Mutating a minibinder against RNA polymerase sigma-70

The target is RNA polymerase subunit sigma-70 from Sphingobacterium.

Target sequence: MRPHAKDISEEEFKAFQRGSQRVFRKVFDTYQQTLLRYAYSVCGKEDIASDAVQESFVQLYQSRSKVDGPSGIYPLLFVVTKRYLLRVFRRSIVEAKFKNELSIDWDERSTATIDELEGNDLRSLLLELVEQLPAKQKEIFQLNKFAGYSYEEISEQMGTSKNTVKNQLISASRKIRLSLHKLYAFIFLIYFFR

Starting binder sequence: SEGEILSPEEFKERVAEISGDPEFAELAYQEVAKAAEERGLTEEETNSLYYAVIFLVKQAEKLGLKLTIQQIKIFVKGYAFLLLFLR

Folding the sequences together gives this model.
Amino acid sequence: MRPHAKDISEEEFKAFQRGSQRVFRKVFDTYQQTLLRYAYSVCGKEDIASDAVQESFVQLYQSRSKVDGPSGIYPLLFVVTKRYLLRVFRRSIVEAKFKNELSIDWDERSTATIDELEGNDLRSLLLELVEQLPAKQKEIFQLNKFAGYSYEEISEQMGTSKNTVKNQLISASRKIRLSLHKLYAFIFLIYFFR
Amino acid sequence: SEGEILSPEEFKERVAEISGDPEFAELAYQEVAKAAEERGLTEEETNSLYYAVIFLVKQAEKLGLKLTIQQIKIFVKGYAFLLLFLR
């Protein structure tokens, strides 16, 4: 279960934006474990999950003056965590391809250059599939899956019931999955057999 | 078409029919089953993996491409990550 933004008061949030270490510690204690559990469930590696979550808090602190109220804290942490995990995944796919084709030991440092040259193709794939969703379903999906908002927060923001939000997310996820395997299969074949 | 939950036997039958290779189908199943267990995939997510592998094998056959089990392993791991990333 994800902590709610109202655990951080407006007065605490203002202090946080000014750099209060006490409030930053409270923010860390509020969200760290939830983000760690999420990151580990996705990547299956404790060290990578820890690094992703650490990066999210660094970015939160650096951007603290630009965060849009207490409710903006978790979405920023979630987005940065997801972005980090996707970058690590892309690198692992490239490494596995080279090992499969050439049987060569790979230096971790060289993958940073490959990341820069190849861009965000996998992110673009996911965004393209999301763009094909009906407008309301797309908005709900983006708020939940990419921005980290809860069913309750989306329900309040959009003026719809929590049950409707849940059903729209289920429908959107199924539509994404129906298209995902085809597009991923074509990209995979192009990558390995070009 | 996707939608029906496939049994392991139904999955292997489809892959064997498309590829002409029952041993490959068995090994492909083992990679899907391993990924599903390791990542704690739901029945629906495992079924999505089945259909993804079936589609990949079908397209490879149409294009005259020969898939190895190592390539199936890489494909399965990548797709499982995407399913979890989208949870």

All structures here are computed models, and the binding outcomes are predictions drawn from them, not measurements.

The first variant carries p.Leu63Phe, p.Lys77Leu and p.Leu83Lys. In the starting binder, Leu63 grazes target Leu189, Lys77 has no steady partner, and Leu83 rests against target Arg177. With these mutations installed, the binder is predicted to be far inferior, so the start remains the working design. No reliable pose emerges, though placing lysine beside a positive arginine may contribute.

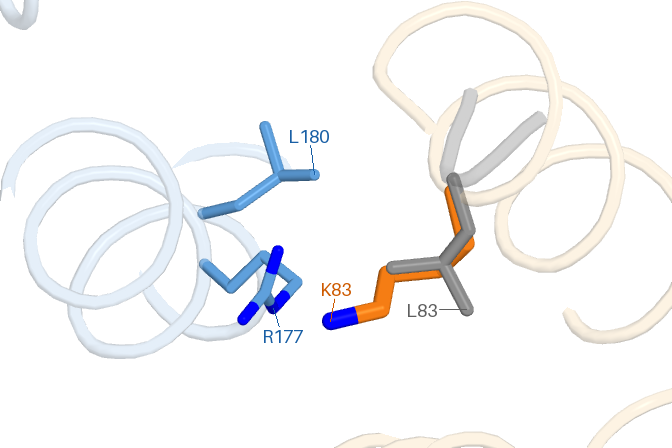
Binder mutation p.Leu83Lys, with the old side chain in gray, the new one in orange, and target Arg177 and Leu180 in blue. Each close-up shows one of several predicted models, with close polar atoms joined by dashes; a bond that most other predictions lack is treated as absent in the text.

Next, p.Leu63Arg joins p.Phe85Met, which replaces a ring lying against target Lys82, Leu86 and Leu126. The variant is predicted to bind about as strongly as the working design and is not kept. Arg63 reaches target Phe186, while Met85 retains only target Lys82. Either both changes matter little or they offset each other.

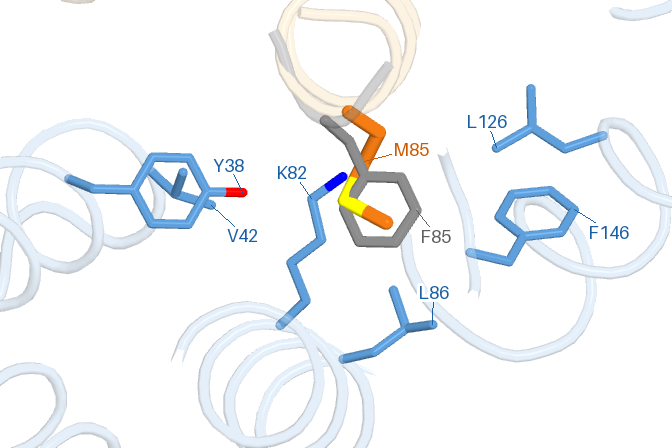
Mutation p.Phe85Met near target Lys82, Leu86 and Leu126.

Mutations p.Leu56Ile, p.Phe75Leu and p.Leu86Asn come together. Binder Leu56 and Phe75 both cover target Ala185 and Phe188, and binder Leu86 meets target Leu126. The modelled complex seems far more loosely bound, and the set is dropped. Without a dependable pose, one can only suspect that disturbing three hydrophobic contact residues is too much.

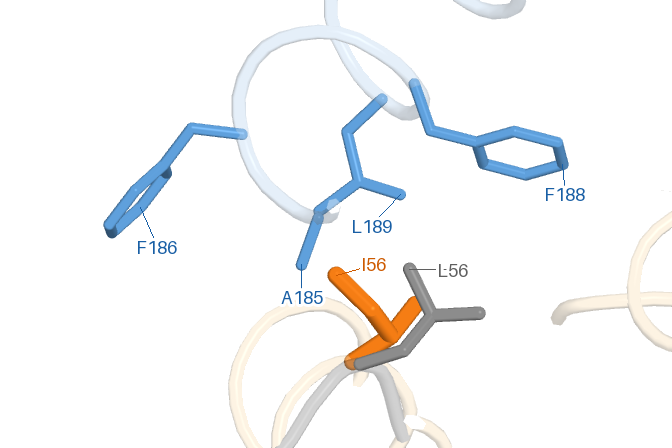
Mutation p.Leu56Ile, laid onto the earlier design's pose, with target Ala185, Phe188 and Leu189.

Another variant combines p.Leu63Ile, p.Phe75Leu and p.Phe85Glu, at positions facing target Leu189, Phe188 and Lys82, respectively. It is a weaker binder in the prediction and is discarded. Ile63 and Leu75 keep their partners, but Glu85 brings a charge against target leucines, probably at a cost. Binder Arg39 also loses its hydrogen bonds to the target backbone at Ser41 and Val42.

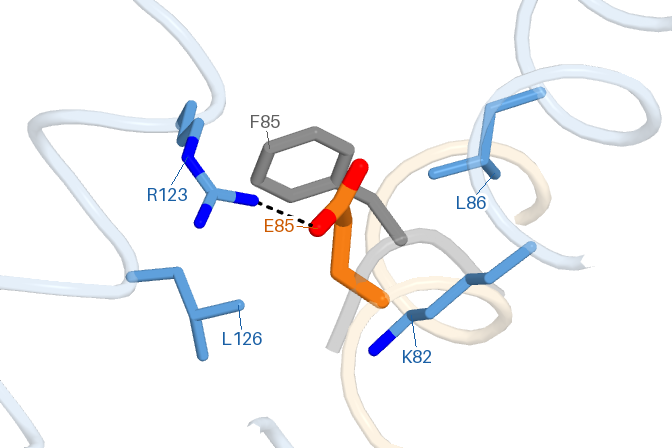
Mutation p.Phe85Glu with target Lys82, Leu86 and Leu126, the old binder laid onto the new pose.

Now come p.Gly3Arg, p.Leu63Arg and p.Gln71Leu. Gly3 has no lasting contact, Leu63 skims target Leu189, and Gln71, on the binder's fourth helix, meets target Phe188 and Phe193. The variant is predicted to be a far better binder and becomes the working design. Leu71 keeps both rings and adds target Phe192 and Asn100, while the arginines make little or no contact. A nonpolar side chain among aromatic rings is the likeliest explanation, although it is not tested alone.

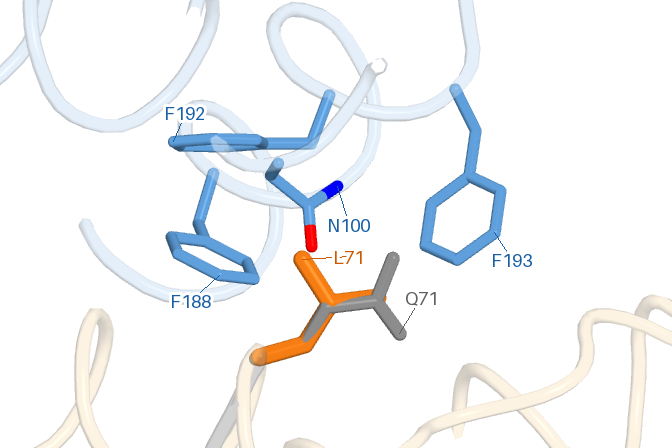
Mutation p.Gln71Leu among target Asn100, Phe188, Phe192 and Phe193.

The set p.Tyr51Gln, p.Gln70His and p.Gly78Trp alters light contacts: Tyr51 with target His181, Gln70 with target Asn100, and Gly78 with target Phe89 and Tyr184. With these installed, the binder is expected to prove far inferior, and none is kept. Trp78 contacts target Phe89, Ile93, Tyr184, Phe188 and Tyr191, but binder Arg39 and Phe85 lose hydrogen bonding. The bulky ring may push the helix out of its seat.

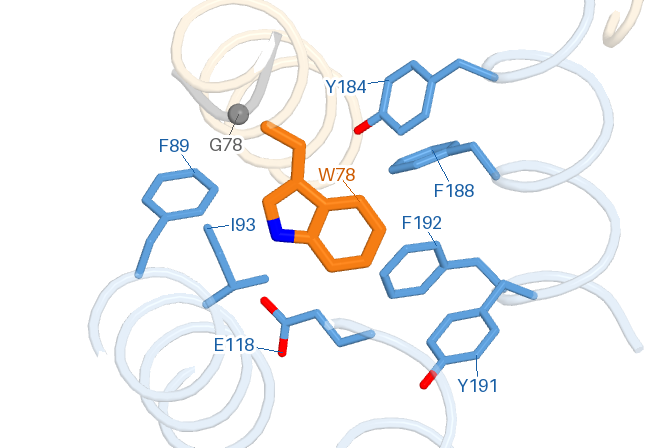
Mutation p.Gly78Trp with target Phe89, Ile93, Tyr184 and Phe188.

Two loop mutations follow, p.Arg3Leu and p.Leu65Gly. Arg3 has no regular partner, whereas Leu65 leans on target Phe193. Predicted binding is much weaker, and the working design stands. Leu3 gains target Leu178, but Gly65 hardly reaches target Phe193. Glycine removes a hydrophobic contact and may also loosen the loop.

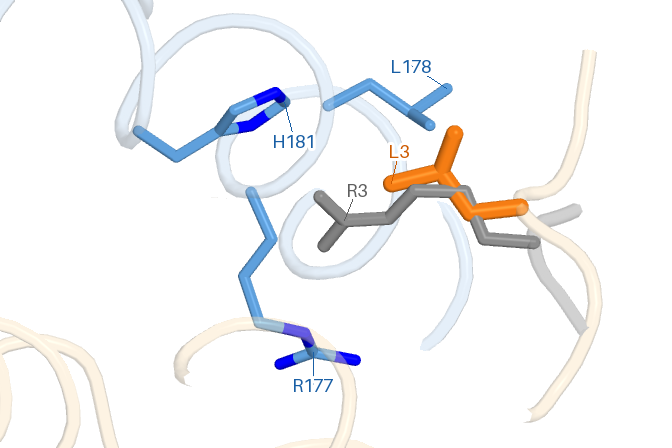
Mutation p.Arg3Leu near target Arg177, Leu178 and His181.

The pair p.Ser1Asp and p.Lys77Asp changes a serine that brushes target Leu178 and a lysine with no steady contact. The modelled complex seems more tightly bound, so both are carried forward. Asp1 only grazes target Arg174 and Leu178, and Asp77 finds no partner. The contacts explain little, though added negative charge may suit the target's nearby arginines.

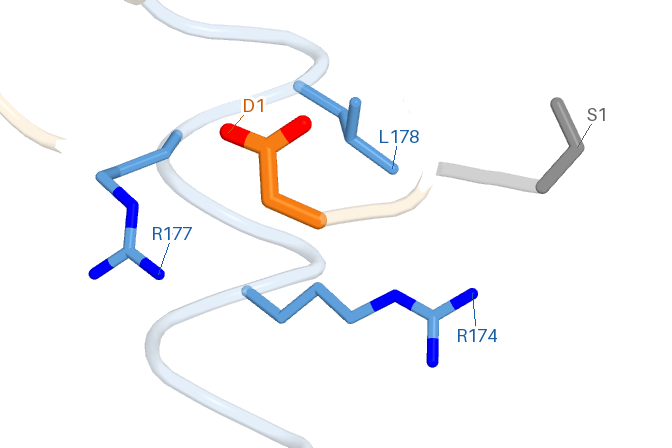
Mutation p.Ser1Asp with target Arg174, Arg177 and Leu178, the old binder laid onto the new pose.

Mutations p.Glu10Gln and p.Ala80Val, in the first and fourth helices, replace residues that do not consistently touch the target. This variant is a stronger binder by prediction and becomes the working design. Neither new residue makes a steady contact, but binder Leu82 gains target Phe89 as binder Leu84 loses target Val42. A small shift of the fourth helix is possible, though the cause is unclear.

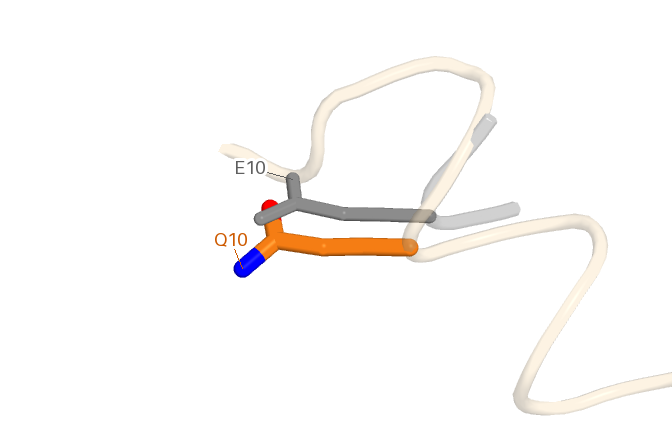
Mutation p.Glu10Gln, with no target residue close enough to draw.

Next are p.Ser48Ala, p.Ile74Glu and p.Phe85Leu. Ser48 skims target Arg177 and His181, Ile74 sits against target Ala96, Phe188 and Phe192, and Phe85 meets target Val42, Lys82, Leu86 and Leu126. The variant is predicted to be a far worse binder and is set aside. Glu74 loses target Phe192, and Leu85 loses target Leu126. Glutamate in an aromatic patch is a likely liability, since a charge is costly to remove from water.

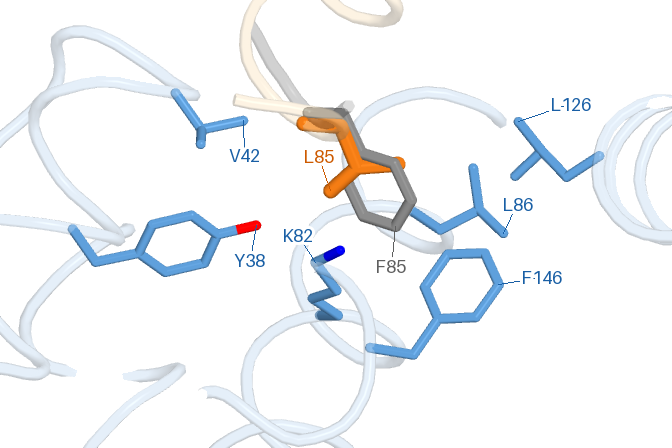
Mutation p.Phe85Leu with target Tyr38, Val42, Lys82 and Leu126.

Another set is p.Arg63Gln, p.Lys66Leu and p.Phe81Met. Arg63 and Lys66 lightly touch target Phe186 and Phe193, respectively, while Phe81 nestles among target Val42, Leu85, Leu86 and Phe89. With these installed, the binder is predicted to be far inferior and is not kept. Gln63 has no steady contact, and Met81 loses target Leu86. Flexible methionine may fill this site less well than a broad ring.

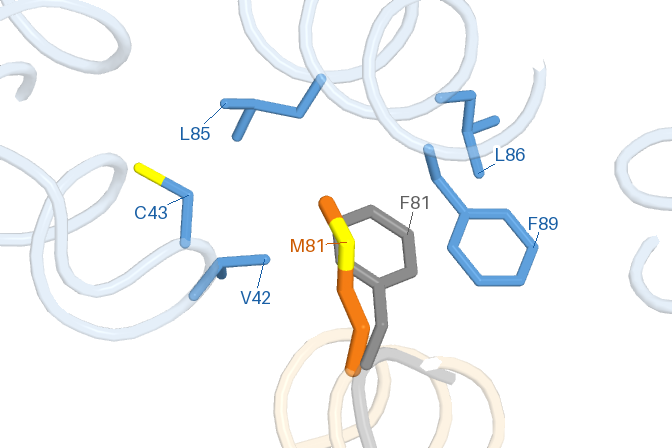
Mutation p.Phe81Met among target Val42, Leu85, Leu86 and Phe89.

On the third helix, p.Tyr51Trp and p.Gln59His replace a tyrosine that grazes target His181 and a glutamine resting on target Phe186. Computed binding is about as strong as before, so the working design stays. Both new side chains keep the same contacts, suggesting some tolerance here.

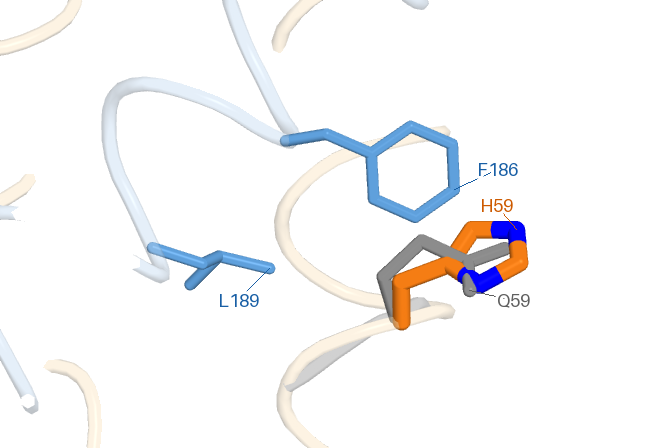
Mutation p.Gln59His beside target Phe186 and Leu189.

Mutations p.Phe75Tyr and p.Phe85His make two rings more polar. Phe75 covers target Tyr184, Ala185 and Phe188, and Phe85 occupies the site around target Leu86 and Leu126. The modelled complex seems far more loosely bound, and both are dropped. Tyr75 keeps its partners, but His85 loses both leucines. That loss, or burial of the new hydroxyl on Tyr75, could be responsible.

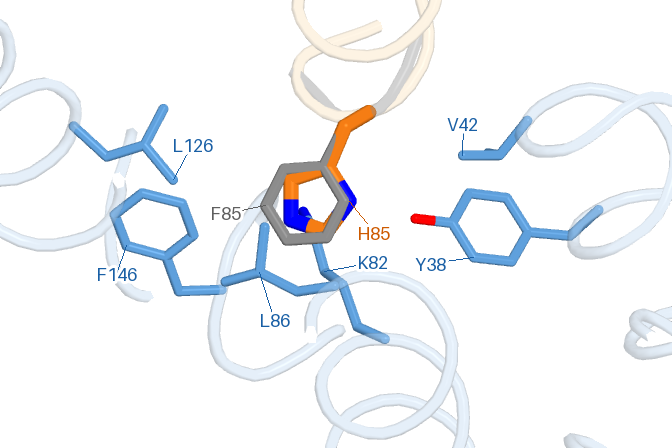
Mutation p.Phe85His with target Val42, Lys82, Leu86 and Leu126.

Then come p.Arg3Tyr, p.Phe55Glu and p.Phe85Tyr. Arg3 now brushes target Leu178, Phe55 spans target His181, Lys182, Ala185 and Phe186, and Phe85 sits as before. The variant is predicted to be about equally effective and is not adopted. Tyr3 settles against target Leu178, Tyr85 preserves the old ring's contacts, and Glu55 loses only target Phe186. The positive charge of target Lys182 may help accommodate the glutamate.

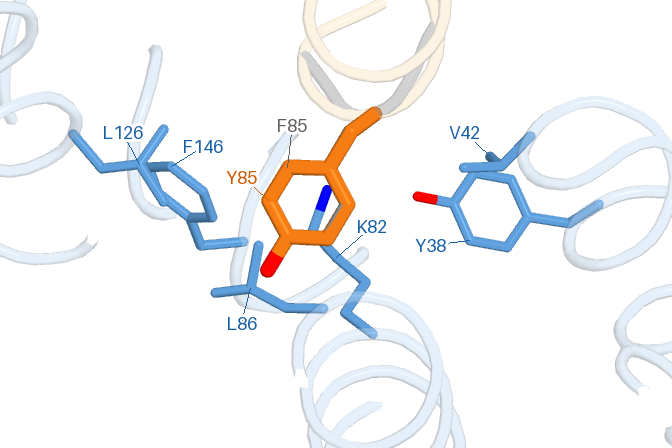
Mutation p.Phe85Tyr with target Val42, Lys82, Leu86 and Leu126.

A further variant carries p.Phe55Leu, p.Leu71Gln and p.Tyr79Phe. Phe55 and Tyr79 both adjoin target His181, and Leu71 lies among target Phe188, Phe192 and Phe193. It is predicted to be a far worse binder and is discarded. Phe79 keeps its contacts, Leu55 loses target Phe186, and Gln71 holds only target Phe193. Since Glu55 shed the same contact as Leu55 without evident harm, position 71 is the main suspect.

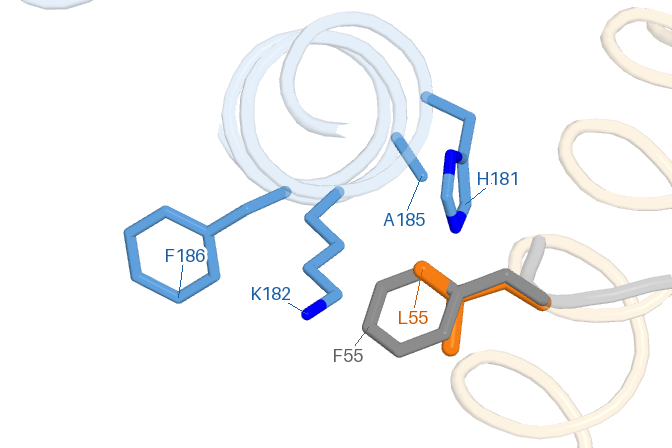
Mutation p.Phe55Leu near target His181, Lys182, Ala185 and Phe186.

Mutations p.Arg14Ala, p.Leu71Gln and p.Ile74Thr change an arginine with no steady partner and two residues sharing target Phe188 and Phe192. With these installed, the binder is expected to prove far inferior, leaving the working design unchanged. Gln71 retains just target Phe193, and Thr74 just target Phe188. Polar side chains appear to cover these rings poorly.

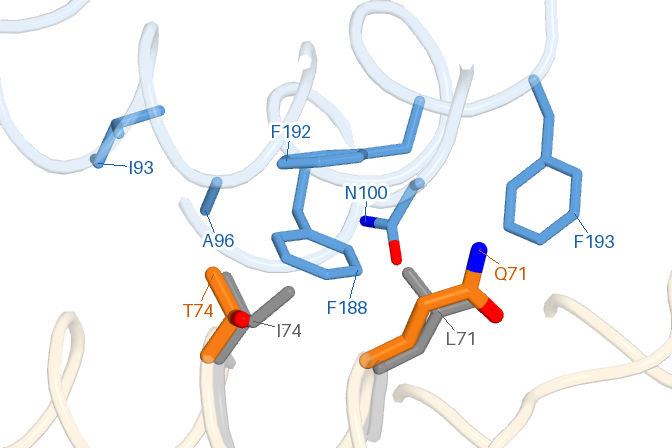
Mutations p.Ile74Thr and p.Leu71Gln with target Ala96, Phe188, Phe192 and Phe193.

The pair p.Leu71Lys and p.Ile74Pro alters the same two contacts with the target's phenylalanines. The variant is predicted to bind far less strongly and is rejected. Lys71 loses target Phe192, and Pro74 loses target Ala96. Lysine probably suits this nonpolar patch badly, and proline may distort the helix.

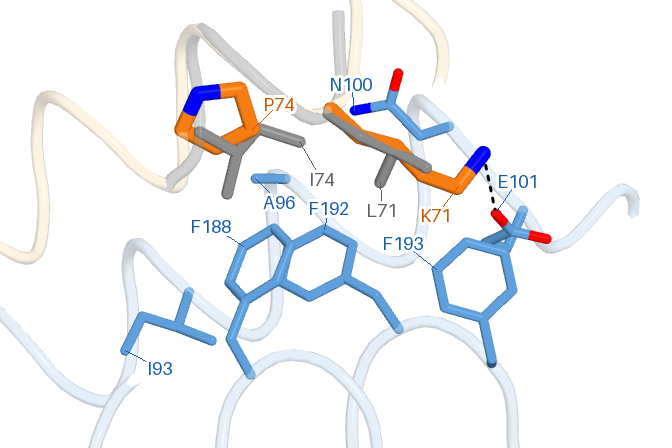
Mutations p.Ile74Pro and p.Leu71Lys with target Ala96, Phe188, Phe192 and Phe193.

The best design overall carries p.Ser1Asp, p.Gly3Arg, p.Glu10Gln, p.Leu63Arg, p.Gln71Leu, p.Lys77Asp and p.Ala80Val. It is predicted to bind far better than the start, with a confidently modelled interface.

Final binder sequence: DEREILSPEQFKERVAEISGDPEFAELAYQEVAKAAEERGLTEEETNSLYYAVIFLVKQAEKRGLKLTIQLIKIFVDGYVFLLLFLR

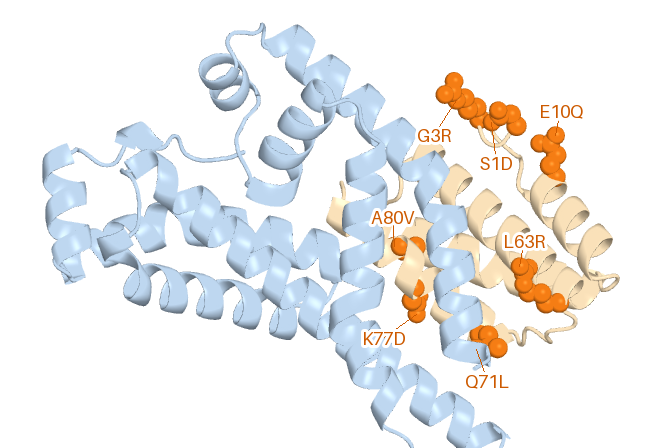
The final complex, with the target in pale blue, the binder in pale orange, and side chains that differ from the start as orange spheres.

The predictions favor hydrophobic cover for target Phe188, Phe192 and Phe193, supplied by binder Leu71 and Ile74 alongside Leu56, Leu65 and Phe75. Near target Val42 and Leu86, they favor phenylalanine at binder positions 81 and 85, with tyrosine or methionine apparently tolerated at 85. The favored design also keeps polar anchors: binder Arg39 hydrogen bonds to the target backbone, and binder Glu44 forms salt bridges with target Arg174 and Arg177.

Because every variant combines mutations, lessons about single positions remain inferences. On the binder, the predictions argue against polar or charged residues at 71 and 74, proline at 74, glycine at 65, lysine at 83, and histidine or glutamate at 85. They also favor keeping position 78 small, even though a large ring there touches more of the target.